Side-chain swaps in a minibinder against a nucleotidyltransferase domain-containing protein

The binder covered a largely helical surface of its target, a nucleotidyltransferase domain-containing protein, where aromatic and aliphatic side chains lay among charged ones. All structures and binding outcomes here are predictions, with no affinity measurements behind them.

Target sequence: MIEQRFKLDKREKQKIRGILKEAIATIEEVEFAYIYGSFQEDCGFHDIDVAVYLSQTDDADPLKYELSLASMLERRIRFPVDVRVLSYNHAPNSFRYEVTRGEVVFSRNEELRFGFVERTWREYLDYKPVAEYILQELVDAT

Starting 64-residue binder: QDYTNFFRLMILANEATQAIRSGDEEEAERLKNLIREAIAIVEKEFAGDPDIMLFAEQVRQAIS

Each step altered the incumbent, the best design so far. Binder residues are identified by position, while a letter joined to a number always denotes a target residue.

The first step swapped T to I at position 4, E to Y at position 15 and D to E at position 24. The originals had made, respectively, a hydrogen bond to E118, a salt bridge with R113 and a hydrogen bond to Q14. Predicted binding was greatly reduced. No reliable pose emerged, so the loss of polar pairings was only a possible cause.

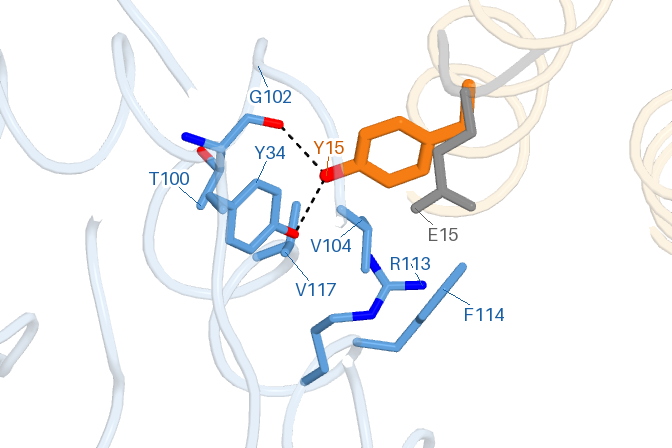
E to Y at position 15 near R113 and F114, with the old side chain gray, the new one orange and target residues blue. The close-ups each come from a single predicted structure, whose polar contacts are dashed; only those that persist from model to model count as bonds in the text.

Next came A to R at position 13, which had grazed I134 and L138, and I to R at position 52, which had rested on Y127. This reduced predicted binding. Position 13 found no steady partner, position 52 met V130, and the binder shifted, separating positions 3, 6 and 7 from Y127. Long, charged side chains probably suited these nonpolar surroundings poorly.

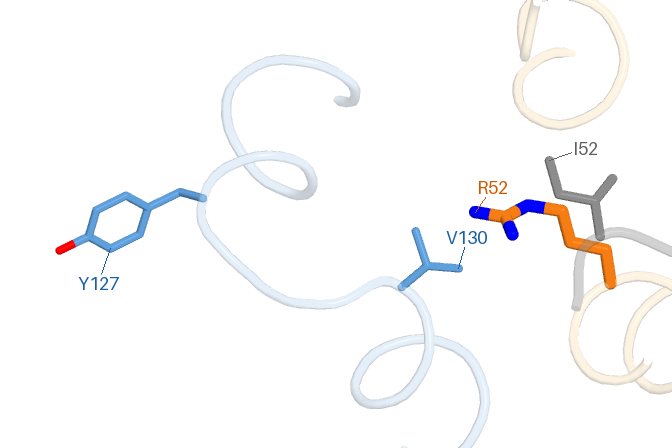
I to R at position 52, with Y127 and V130.

The third step swapped T to R at position 17, which had contacted E137 and the L138 backbone, and S to R at position 22, which had scarcely reached the target. Predicted binding improved, and both swaps were kept. Position 17 took over a salt bridge with E137 from position 21, while position 22 lay against the target's R17. The added reach may have outweighed the positive target charges near both arginines.

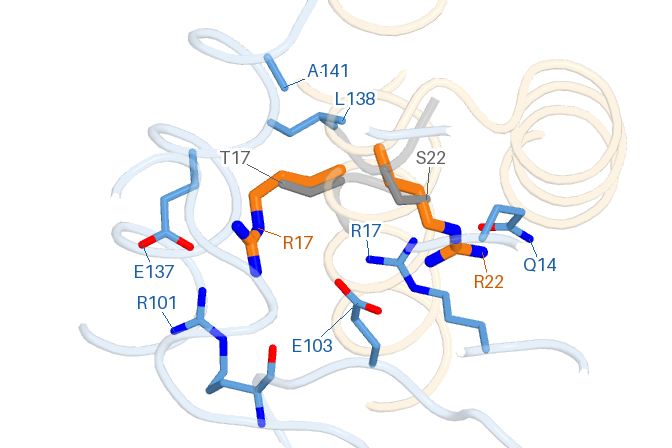
T to R at position 17 and S to R at position 22, with target R17, R101 and E137.

Step four combined I to M at position 11, R to W at position 22 and F to Y at position 55. The first site had touched F114, V117 and W121, the second target R17, and the third A131 and L135. Predicted binding fell sharply. Although the tryptophan and tyrosine added hydrogen bonds, position 12 lost F114, and position 14 lost W121 and a hydrogen bond to R101, suggesting a less favorable seating of the binder's first helix.

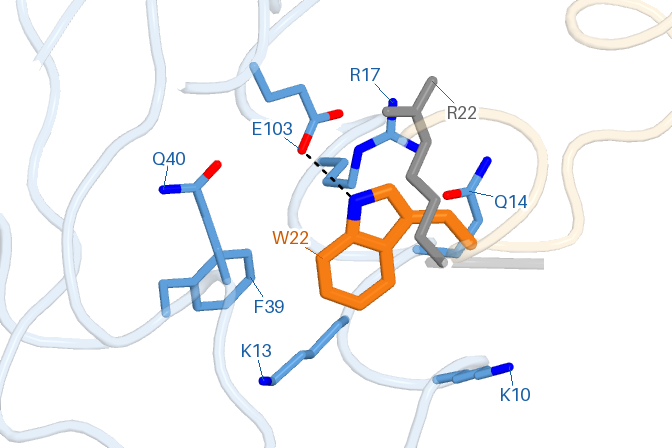
R to W at position 22, with target K13, R17, Q40 and E103.

In step five, Q to R at position 18 altered a contact with R101 through E103, and A to Y at position 62 altered one with L138 and T142. A large reduction in predicted binding followed. The arginine reached Q40 and E41, but the bond to T142 disappeared and positions 10 and 14 left W121, losses that perhaps outweighed the gains.

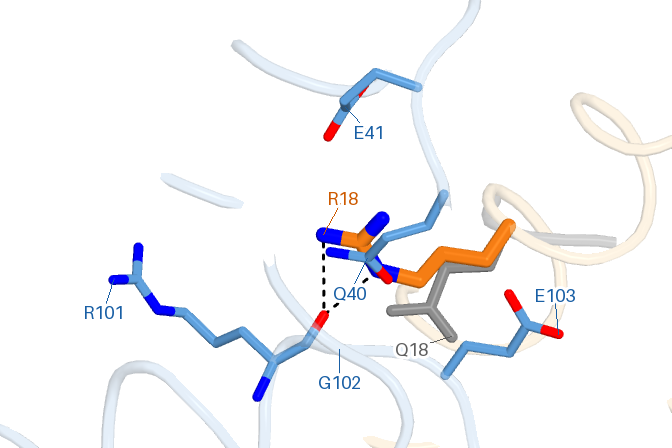
Q to R at position 18, with Q40, E41 and R101.

Step six swapped M to W at position 10 and I to V at position 11, both previously against W121, and Q to L at position 18, previously bonded to the R101 backbone. Predicted binding was strongly reduced. The tryptophan additionally reached L125 and Y127, but leucine could not supply glutamine's hydrogen bond, and position 4 lost E118. Extra nonpolar bulk apparently failed to compensate.

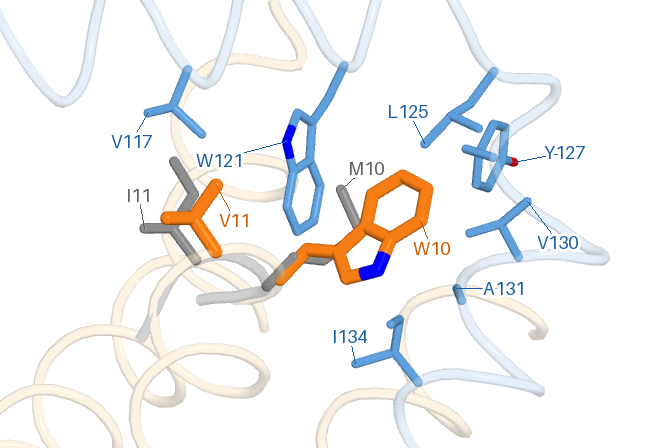
M to W at position 10 and I to V at position 11, with V117, W121 and Y127.

The seventh step paired Y to E at position 3, which had leaned on Y127, with V to I at position 59, which had met L138. The pair reduced predicted binding. Glutamate bonded to R122 and Y127, and isoleucine added L135, but position 52 lost Y127. Thinner nonpolar cover of that ring was a plausible cost.

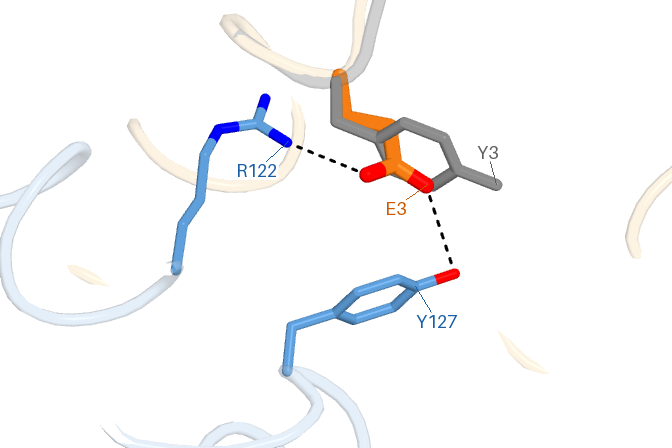
Y to E at position 3, with R122 and Y127.

Step eight swapped Y to R at position 3, beside Y127, and D to E at position 51, the salt-bridge partner of K128. Predicted binding dropped steeply. Both partners were retained, but position 52 again left Y127, and the aspartate at position 2 approached E118, possibly adding repulsion.

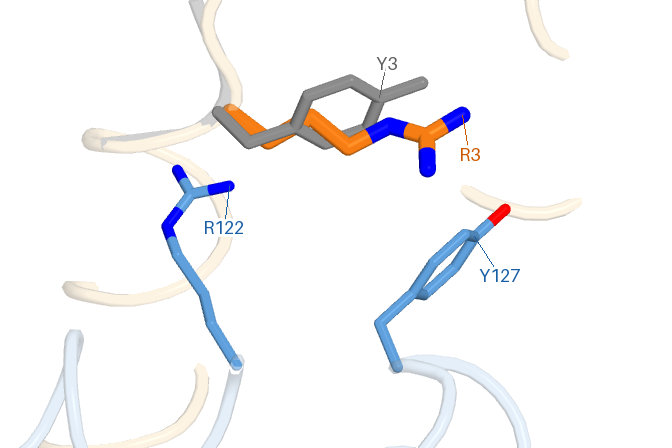
Y to R at position 3, with R122 and Y127.

Step nine made the swaps F to Y at position 7, which had touched E118, W121, R122 and Y127, and N to L at position 14, which had hydrogen-bonded to R101 and touched W121 and I134. Predicted binding was improved, giving a new incumbent. Tyrosine kept all its neighbors but Y127, and leucine kept its three without hydrogen bonds. A nonpolar residue may have fitted better beside W121, although neither swap was tested alone.

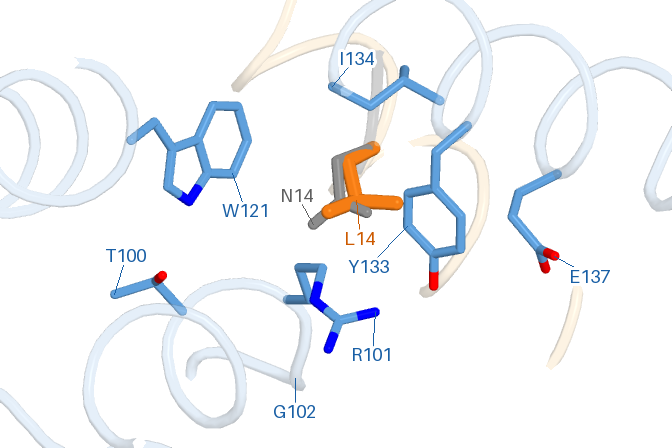
N to L at position 14, with R101, W121 and I134.

The tenth step swapped E to A at position 15, the partner of R113, and I to M at position 20, which had rested on A141. Predicted binding was greatly reduced. Alanine made no lasting contact, methionine only brushed the target, and positions 62 and 63 lost T142 and L138, respectively. The missing salt bridge and looser packing probably both mattered.

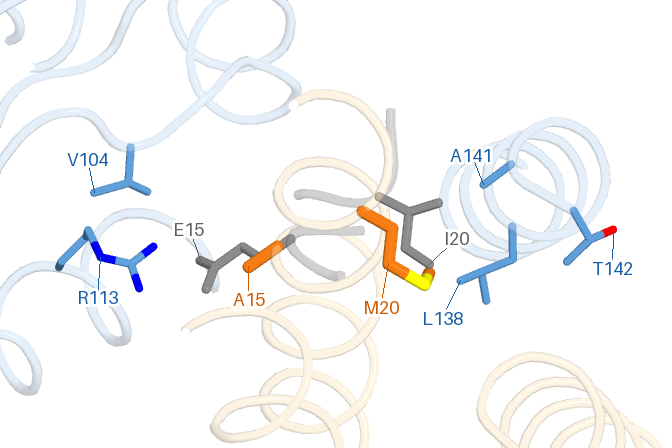
I to M at position 20 and E to A at position 15, with R113, L138 and A141.

Step eleven introduced T to H at position 4, which had bonded to E118, and Q to F at position 58, which had touched L135. Predicted binding was essentially unchanged, and the incumbent stayed. Histidine preserved the hydrogen bond, while phenylalanine added L138 and V139, gains perhaps offset by packing lost at positions 14, 20 and 59.

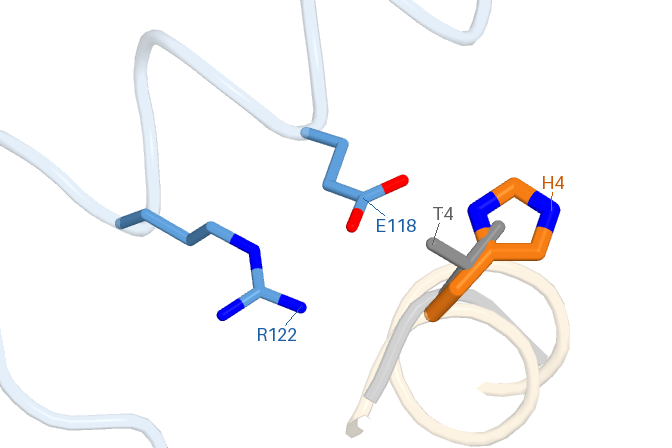
T to H at position 4, with E118 and R122.

Step twelve swapped F to V at position 55, against A131 and L135, and A to W at position 62, against L138 and T142. The result was reduced predicted binding. Valine kept both neighbors, and tryptophan engaged L138, but positions 59 and 63 lost that residue, as though the large ring had displaced them.

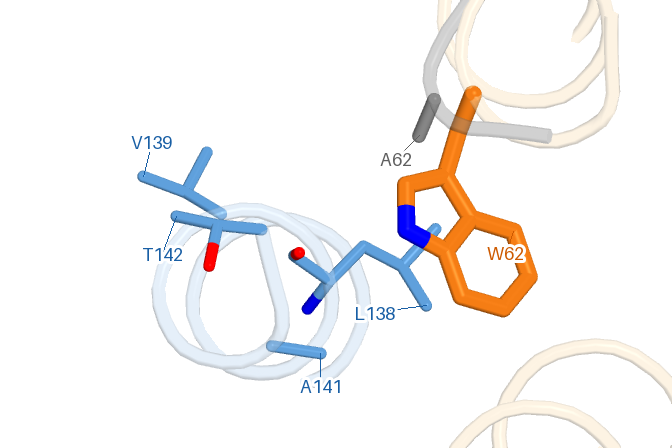
A to W at position 62, with L138 and T142.

In step thirteen, Y to A at position 3 and T to Y at position 4 replaced partners of Y127 and E118, respectively. Predicted binding declined. Alanine no longer reached Y127, and tyrosine touched E118 without a hydrogen bond; either loss could have been responsible.

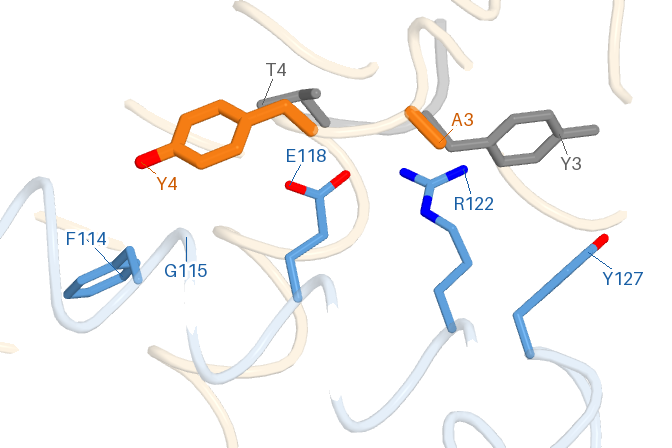
T to Y at position 4 and Y to A at position 3, with E118, R122 and Y127.

Step fourteen swapped E to D at position 15 and R to T at position 17, which had formed salt bridges with R113 and E137, respectively, plus F to W at position 55, beside A131 and L135. Predicted binding improved, and all three were carried forward. Aspartate retained R113, the restored threonine bonded to the L138 backbone, and tryptophan added I134 and a hydrogen bond to the A131 backbone. These bonds may have helped, but no single swap could be credited.

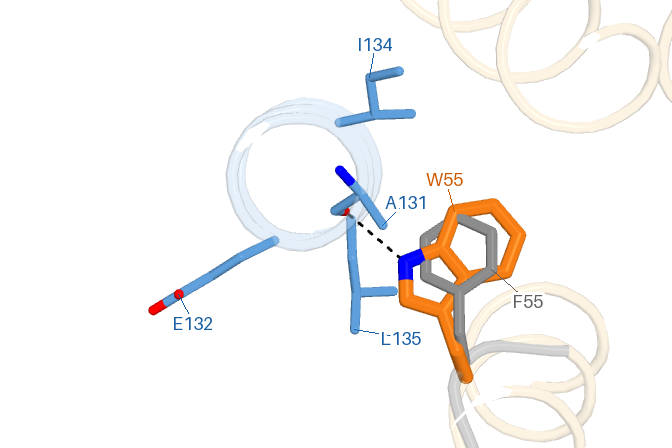
F to W at position 55, with A131, I134 and L135.

Step fifteen tried F to L at position 6, which had touched Y127 and A131, and L to I at position 12, which had touched F114. With predicted binding about unchanged, neither was adopted. The contacts with Y127 and F114 survived, suggesting that both sites tolerated another hydrophobic shape.

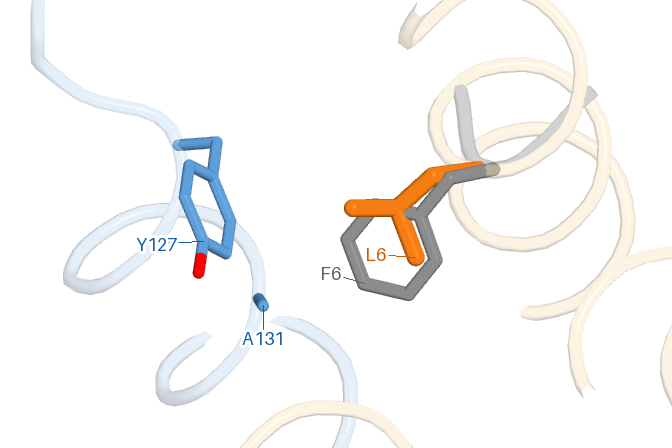
F to L at position 6, with Y127 and A131.

Step sixteen swapped W to F at position 55, against A131, I134 and L135, and Q to K at position 58, against L135. Predicted binding remained much the same, so the incumbent stood. Lysine kept L135, while phenylalanine gave up I134 and the backbone bond. Unless lysine compensated, tryptophan's extra contacts probably contributed little.

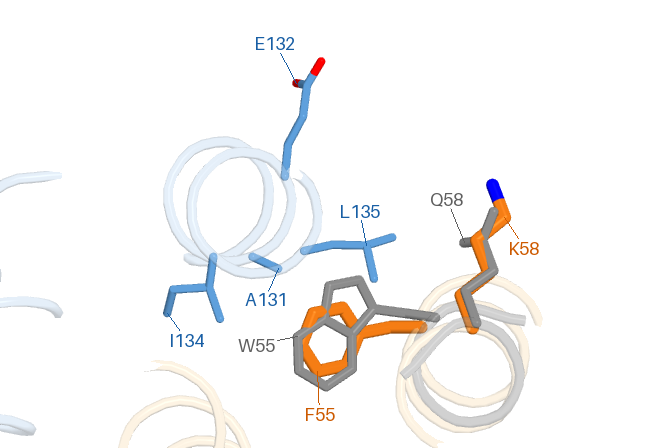
W to F at position 55 and Q to K at position 58, with A131, I134 and L135.

Step seventeen swapped R to K at position 21, bonded to K10 and E137, and V to T at position 59, a neighbor of L138. This left predicted binding effectively unchanged and the incumbent in place. Lysine preserved the E137 salt bridge, while threonine only skimmed L138, suggesting that either positive residue served and that this packing contact was dispensable.

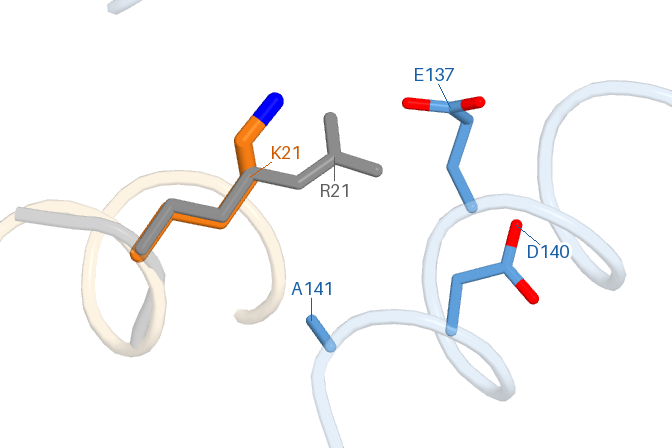
R to K at position 21, with E137, D140 and A141.

The best design came from step fourteen, with a confidently modelled interface and predicted binding greatly improved over the start. It carried F to Y at position 7, N to L at position 14, E to D at position 15, S to R at position 22 and F to W at position 55.

Final sequence: QDYTNFYRLMILALDATQAIRRGDEEEAERLKNLIREAIAIVEKEFAGDPDIMLWAEQVRQAIS

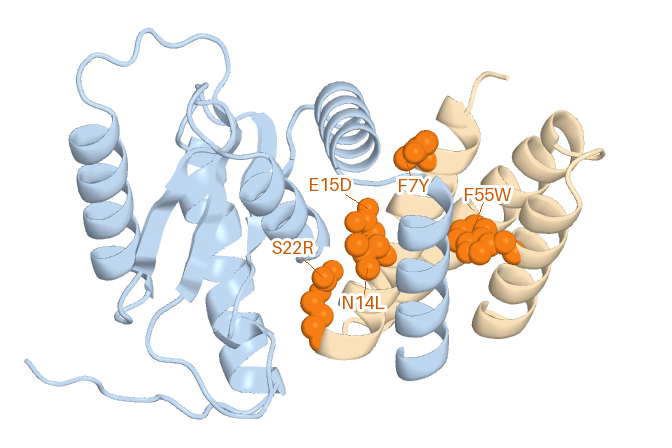
The final complex, with the target pale blue, the binder pale orange and side chains differing from the start as orange spheres.

Since swaps always came in groups, preferences at single positions remained inferences. The predictions favored a hydrophobic face on the binder's first helix, with an aromatic residue at position 7 and aliphatic ones at 11 and 14 around W121, and methionine at 10 nearby. They also favored covering Y127 with tyrosine at position 3 and nonpolar residues at 6 and 52. On the third helix, either F or W served at position 55, and a small residue was preferred at 62.

Around this core, the predictions favored an acid at position 15 for R113, a hydrogen-bond donor at 4 for E118, glutamine at 18 for the R101 backbone, a basic residue at 21 for E137 and arginine at 22 near E103. They disfavored designs that put charged residues at positions 3 or 52, removed the acid at 15, or placed large rings at 10, 22 or 62. New contacts often failed to improve predicted binding when established ones were lost with them.